Student: The target is a DUF3168 domain-containing protein.

Its sequence: MRQECGSRSKEIDIFIEMSLLIGEHISSVLGLSAVVASKFGERIFPIVIPEGISQYPYIVYGGLSIQPDYTKDGAGQDNTQVQVTVVGKGASETIEMANEIRYKLEGVRAGYAKFTVNDCTVSSIDVEYLQEIDAYAVNIVFNFKTNDK

The starting binder: GPPGYRYTLNFFALAPAAGVLRGVPVNITLDFPEPPTVEELLEEVDEAFDELLAETDDPAFRRSLRRARRRFRRMIRQQQ

This is the structural model for those sequences.
């Protein structure tokens, strides 16, 4: 068994690239919402938050996956799970904003140059208080159904 | 048939650093000589996460790892 934490490997690089493709969809859909733009501005970050960011609220997102290397059964449609985390200073406000994000993404279909998004469902939602930064985080895991072009 | 049976788990654990929440990419590879049962796969996933948890004292990172473990366990059970 081989385990790596915080290191970079070919599998992690491929995983990051796939997460960025879904990120195009997330950014496009949320960027069309006046409510989201008014609350978050451009603070919707893939994976790593830029240094010097101190404004709340913000969104960070990244994918998660488990797959067998030799038995992938995508009949032209893949399932990709992406965690979208909404971070804010107030519990009620952060939960309300997370619900807006959920509503804007759930069920939305769209096409892009290299892939299509055919569906989006919620797999899980949880809320936590992050004592270390005195902030609330709402973690939404979406399941995206996609096809490559 | 193909060589061996390998499961690859990819995710991001979220941890506070410098006043913000940062992503830490994590990759876990599990190799089996024969197709594992659901219970065998879950046991190996649990062991992998236990090893990761033993390598850090950061409470927020540990919470993020435990959350990821729960999500992968759910994903594994739902595939069956």

All structures and binding effects here are computed predictions, not experimental measurements.

In the first round, is the binder mutation Gly23 to Met predicted to be deleterious to binding?

Tutor: Yes, deleterious in the prediction. Gly23, in the binder's second strand, makes a backbone hydrogen bond with target Ile47. Methionine keeps it and adds packing against target Ile47, Val60, Tyr61 and Gln83. However, binder Leu14 loses its contact with target Thr85, and binder Arg6 its salt bridge to target Asp69, so the added bulk may disturb the fit elsewhere. The starting design remains the template, the design we build on.

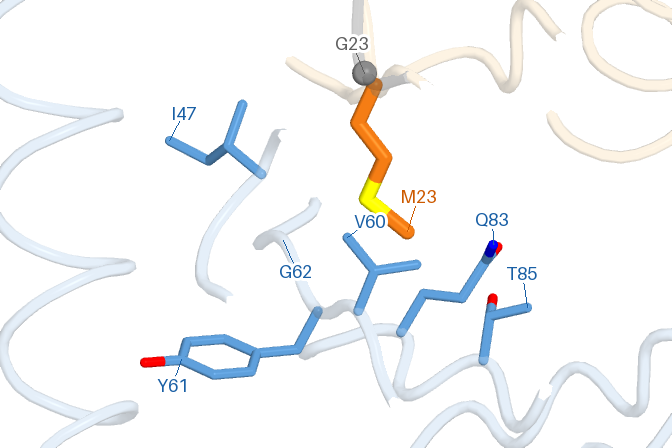
Gly23 to Met, with the old residue gray, the new one orange, and target residues including Ile47, Val60 and Tyr61 blue. Each close-up shows one of several predicted models, with close polar atoms joined by dashes; the text follows the consensus of the predictions, so the two can differ.

Student: Tell me plainly whether Phe11 to Pro, Leu14 to Glu and Asn27 to His together help or harm predicted binding.

Tutor: They harm it greatly, and no reliable complex is predicted. In the template's first strand, Phe11 rests on target Leu64 and Leu14 on target Thr85, while Asn27 in the second strand only grazes the target. Proline removes a backbone hydrogen bond donor, and glutamate brings negative charge near target Asp126 and Glu128. Either could hurt, but their effects aren't separated.

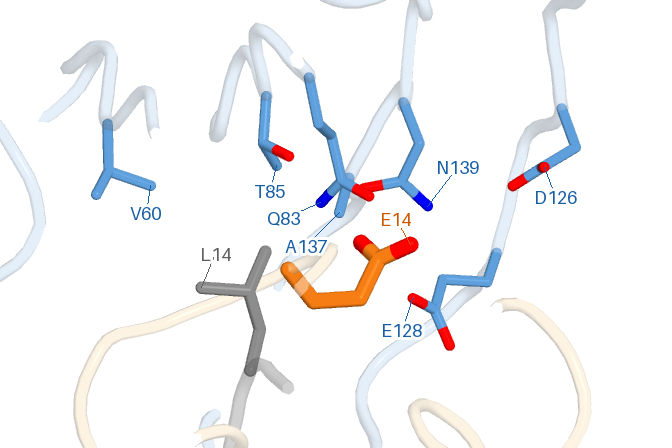
Leu14 to Glu, laid onto the template's pose near target Thr85, Asp126 and Glu128.

Student: Is modelled binding lower or higher after Leu14 to Pro, Gly23 to Pro and Met75 to Lys?

Tutor: Much lower, with no dependable placement of the binder. Each strand receives a proline, which suits strand pairing poorly. Met75, in the binder's second helix, lies against target Ile66 and Gln81, so lysine would put a charge on a partly greasy surface. Any of these could contribute.

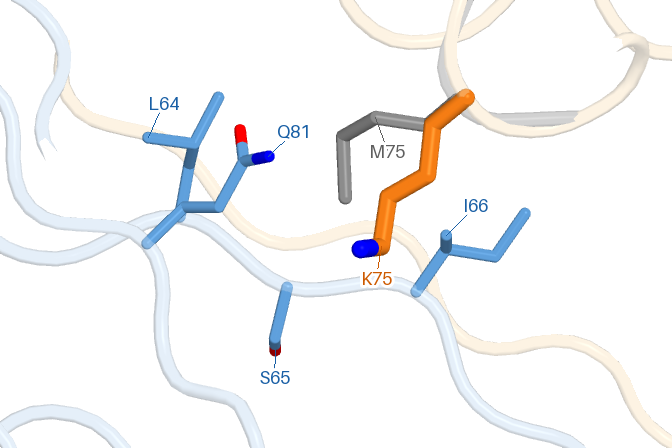
Met75 to Lys, laid onto the template's pose beside target Leu64, Ile66 and Gln81.

Student: Is predicted binding lost with Pro16 to Ala, Glu55 to Gln and Arg71 to Gln?

Tutor: No, a gain is predicted, and all three mutations enter the template. In the binder's second helix, Arg71 has a salt bridge to target Asp126 and a hydrogen bond to Gln83. Glutamine trades these for hydrogen bonds to target Gln81, Ser123 and Ser124, while still packing against Leu64 and Val141. The shorter amide may fit these polar neighbors better. Binder Ala16 touches target Glu132 as proline does, and Leu21 in the same loop gains contacts with target Ile49 and Ile133. Binder residue 55 makes no lasting contact in either form. No single mutation can take the credit.

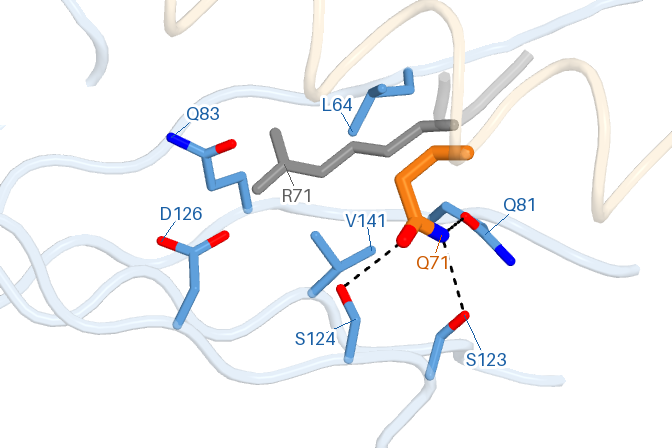
Arg71 to Gln among target Gln81, Gln83, Ser123, Ser124 and Asp126.

Student: Is the variant with Leu14 to Pro alone predicted to bind more strongly?

Tutor: No, it appears to bind far more weakly, and its position becomes uncertain. In this template Leu14 only brushes target Val60, Thr85 and Asn139, so the likelier cause is that proline distorts the first strand.

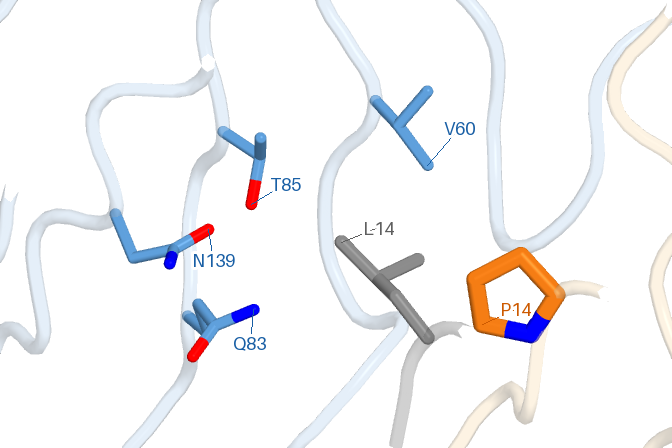
Leu14 to Pro near target Val60, Thr85 and Asn139.

Student: Is Phe12 to Leu expected to be deleterious?

Tutor: Yes, severely, with no trustworthy complex predicted. Phe12, in the binder's first strand, lies over target Gly62. Glycine has no side chain, which leaves room for a flat ring against the target's sheet. Leucine is also hydrophobic, but its shorter, branched shape probably covers that space poorly.

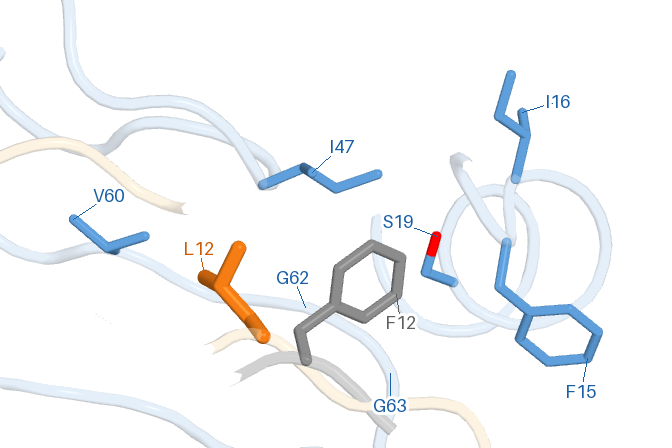
Phe12 to Leu beside target Phe15, Ile47, Val60 and Gly62.

Student: Tell me plainly whether Arg22 to His, Ala68 to Lys and Ile76 to Ala help or harm.

Tutor: They harm predicted binding badly. In the second helix, Ala68 has no stable contact, whereas lysine reaches target Leu64 and hydrogen bonds to Gln83. Meanwhile binder Gln71 loses its bonds to target Gln81 and Ser123, and shrinking binder Ile76 gives up most of its contact with target Ile66. Binder residue 22 skims target Ile49 either way. The new contacts apparently don't repay the losses.

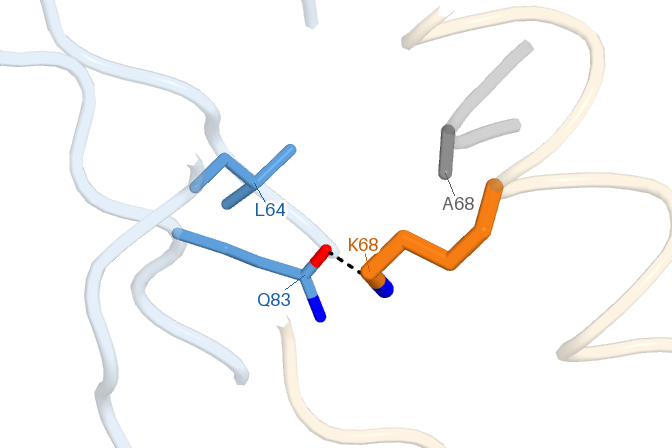
Ala68 to Lys with target Leu64 and Gln83.

Student: Is computed binding lower or higher after Arg6 to Gly?

Tutor: Far lower, and the binder can't be placed with confidence. Arg6, in the first strand, pairs its backbone with target Asp69 and also leans against that residue. Glycine could make the same backbone bond, but it has no side chain to pack, and its flexibility may fray the strand.

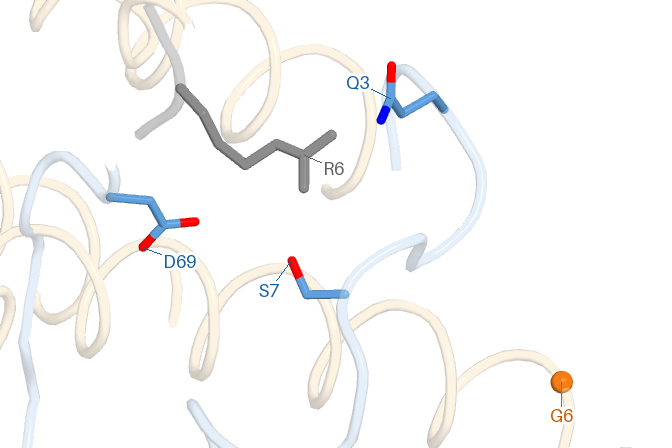
Arg6 to Gly, laid onto the template's pose near target Gln3, Ser7 and Asp69.

Student: Is binding lost with Phe11 to Val, Leu14 to Tyr and Gln71 to His?

Tutor: Yes, predicted binding declines. Binder Val11 still meets target Leu64, and Tyr14 settles against target Val60. His71 keeps the packing and the bond to target Gln81, but not those to Ser123 and Ser124. Binder Arg6 and Tyr7 also lose contact with target Asp69 and Ile66, respectively. A looser first strand and the missing serine bonds may both matter.

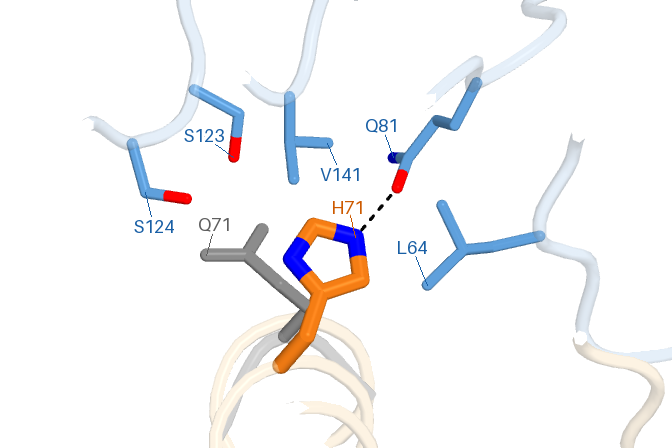
Gln71 to His near target Gln81, Ser123 and Ser124.

Student: Is the Ala15 to Arg variant predicted to bind more strongly?

Tutor: No, it appears comparable. Neither side chain at this first-strand position holds a steady contact with the target, so the new charge seems to find no partner. The template keeps alanine.

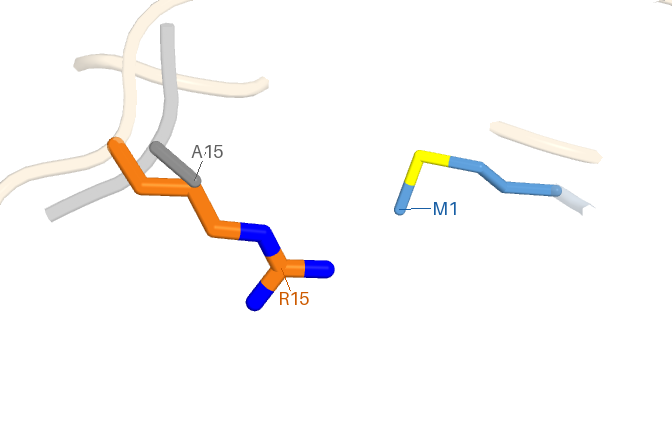
Ala15 to Arg with target Met1.

Student: Is Val20 to Ile deleterious to binding?

Tutor: No, it is predicted to be advantageous, and Ile20 joins the template. Both versions of this loop residue just graze target Ile133, and binder Gln71 even loses its bond to target Ser124. A slightly larger hydrophobic group may suit the loop, but the contacts don't explain the gain.

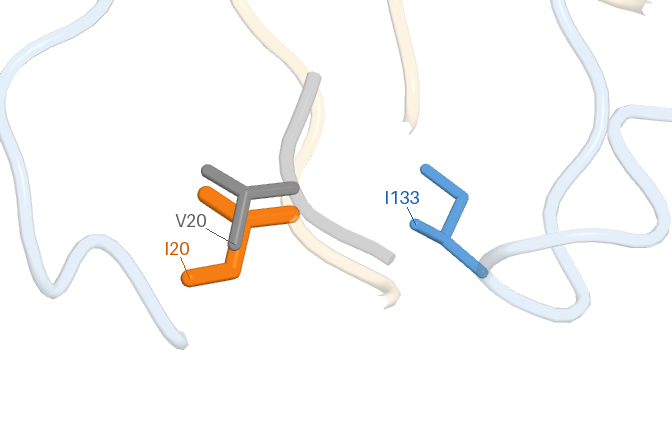
Val20 to Ile beside target Ile133.

Student: Do Gly19 to Ala, Leu30 to Glu and Asp31 to Glu help or harm in this round?

Tutor: They harm predicted binding greatly, leaving no reliable arrangement. In the template, loop residue Gly19 lightly touches target Glu132 and Ile133. In the second strand, Leu30 brushes target Arg2, and Asp31 has no regular partner. With so little direct contact at stake, the binder's own shape may suffer, perhaps from losing a flexible glycine or a hydrophobic leucine.

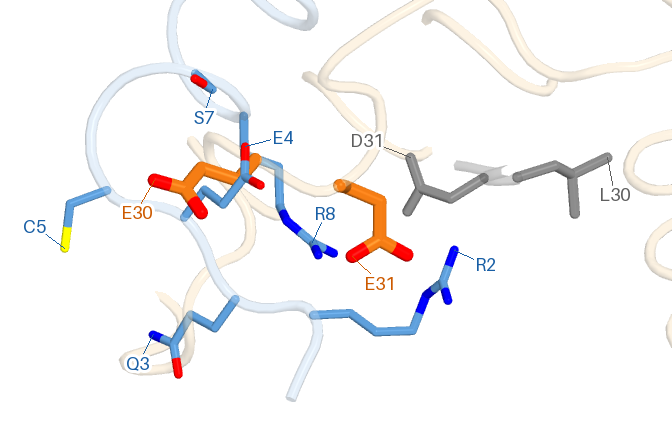
Leu30 to Glu and Asp31 to Glu, laid onto the template's pose near target Arg2, Gln3 and Glu4.

Student: Is predicted binding lower or higher after Leu14 to Gly, Ala60 to Ile and Arg67 to Lys?

Tutor: Much lower, and the complex becomes uncertain. Arg67, in the second helix, forms salt bridges with target Asp126 and Glu128 and lies against Asn139. Lysine keeps the charge but may not span both acids as arginine's broad tip does. Glycine could also loosen the first strand, and isoleucine could crowd target Leu130 and Glu132, which binder Ala60 just reaches. This round can't apportion the blame.

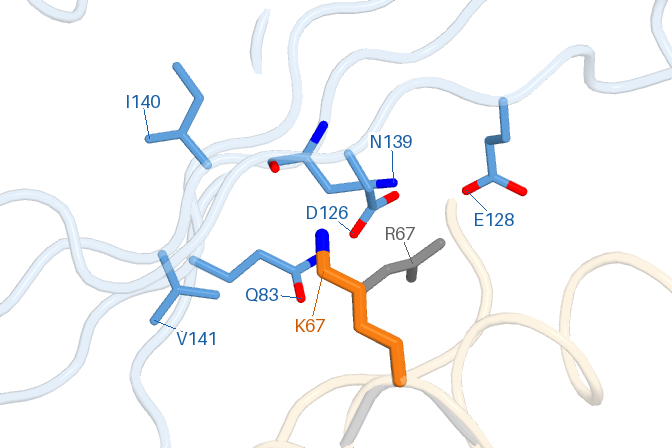
Arg67 to Lys, laid onto the template's pose by target Asp126, Glu128 and Asn139.

Student: Is binding lost with Phe11 to Ile, Phe12 to Tyr and Ala16 to Met?

Tutor: Yes, modelled binding declines sharply, with no convincing placement. In the current template, Phe12 nestles among target Ile47, Val60, Tyr61, Gly62 and Gln83, where tyrosine's hydroxyl may lack room. But binder Phe11 on target Leu64 and binder Ala16 on target Glu132 change too, so that is only one possibility.

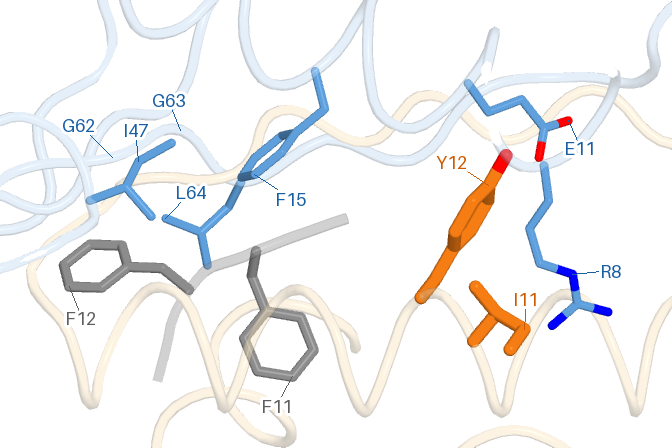
Phe12 to Tyr and Phe11 to Ile, laid onto the template's pose near target Ile47, Gly62 and Leu64.

Student: Is the Val26 to Ile variant predicted to bind more strongly?

Tutor: Yes, it appears to, and Ile26 goes into the template. Neither residue at this second-strand position touches the target consistently, so the contacts offer no explanation. Isoleucine keeps valine's preference for strands and may fill out the binder's own packing.

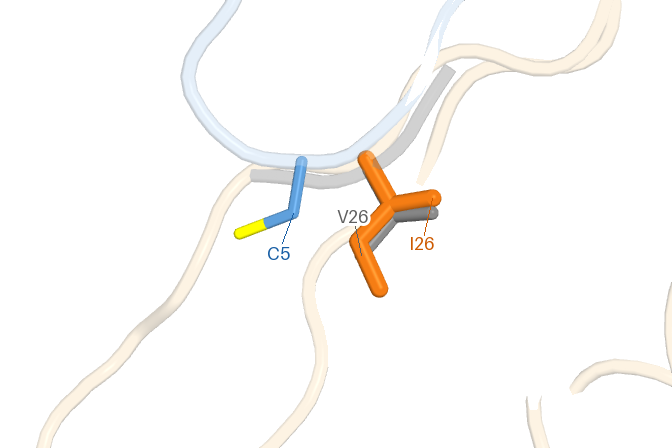
Val26 to Ile with target Cys5.

Student: Is Arg22 to Ile computed to be deleterious?

Tutor: Yes, so arginine stays. Arg22, in the second strand, lightly touches target Ile49 and Glu51, and isoleucine keeps only the touch on Ile49. Losing a weak attraction to the glutamate could be the cost, although the template shows no salt bridge there.

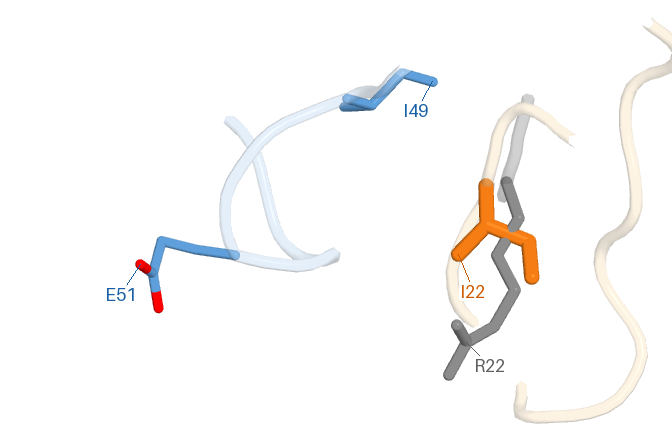
Arg22 to Ile near target Ile49 and Glu51.

Student: Tell me plainly whether Ala68 to Lys by itself helps or harms.

Tutor: It harms predicted binding greatly. Ala68 just reaches target Leu64, while lysine again packs there and bonds to target Gln83. The binder shifts: its Thr8 and Asn10 leave target Glu11 and Phe15, and its Arg63 loses a bond to the backbone of target Tyr129. Other contacts form, but the long side chain seems to push the binder out of its better fit. It may also account for much of the loss in the earlier round that includes it.

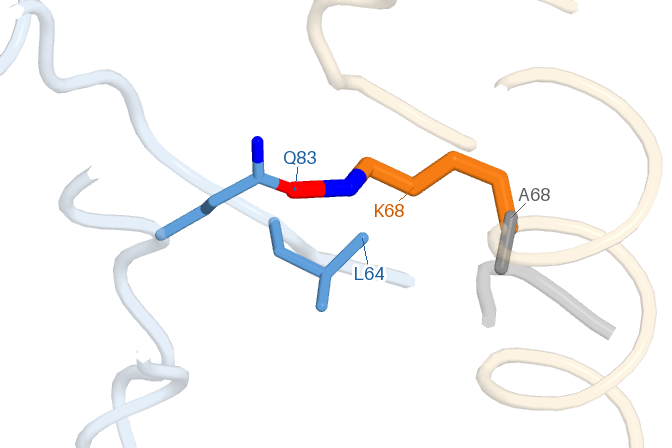
Ala68 to Lys beside target Leu64 and Gln83.

Student: Which design comes out best overall?

Tutor: The template carrying Pro16 to Ala, Val20 to Ile, Val26 to Ile, Glu55 to Gln and Arg71 to Gln. It is predicted to bind far better than the start, with a confidently modelled interface.

Its sequence: GPPGYRYTLNFFALAAAAGILRGVPINITLDFPEPPTVEELLEEVDEAFDELLAQTDDPAFRRSLRRARRQFRRMIRQQQ

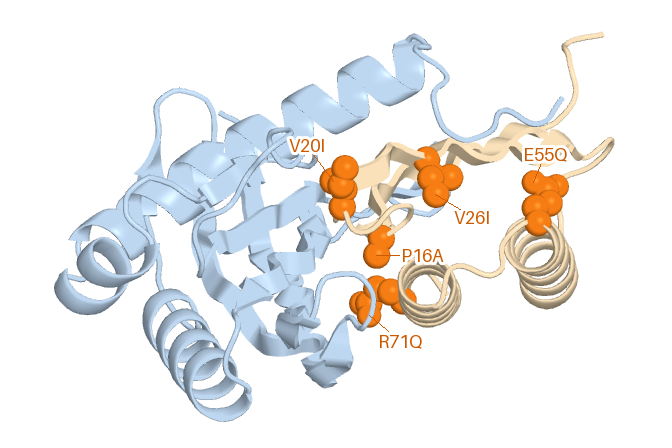
The final complex, with the target pale blue, the binder pale orange and side chains that differ from the start as orange spheres.

Student: What does this target want from a binder?

Tutor: The predictions favor a strand that pairs with the target's sheet, binder Thr8 and Asn10 bonding backbone to backbone with target Gln67 and Ser65. Large, mostly hydrophobic side chains surround it. Binder Phe12 covers target Gly62 and its neighbors, binder Tyr7, Leu9, Phe11, Phe72, Met75 and Ile76 cover target Leu64 and Ile66, and binder Leu21 sits among target Ile49, Tyr58, Val87, Leu130 and Ile133.

On the second helix, they favor arginines at 63 and 67 facing the acidic patch of target Asp126 and Glu128, and a small residue at 68. Glutamine at 71 fits target Gln81 and Ser123, though its benefit is never isolated. Isoleucine is preferred to valine at binder positions 20 and 26, despite little direct contact.

They disfavor proline at binder position 14, glycine at 6, leucine at 12, isoleucine at 22, methionine at 23 and lysine at 68. Those last two add contacts yet lower predicted binding, so weigh each new contact against what it displaces.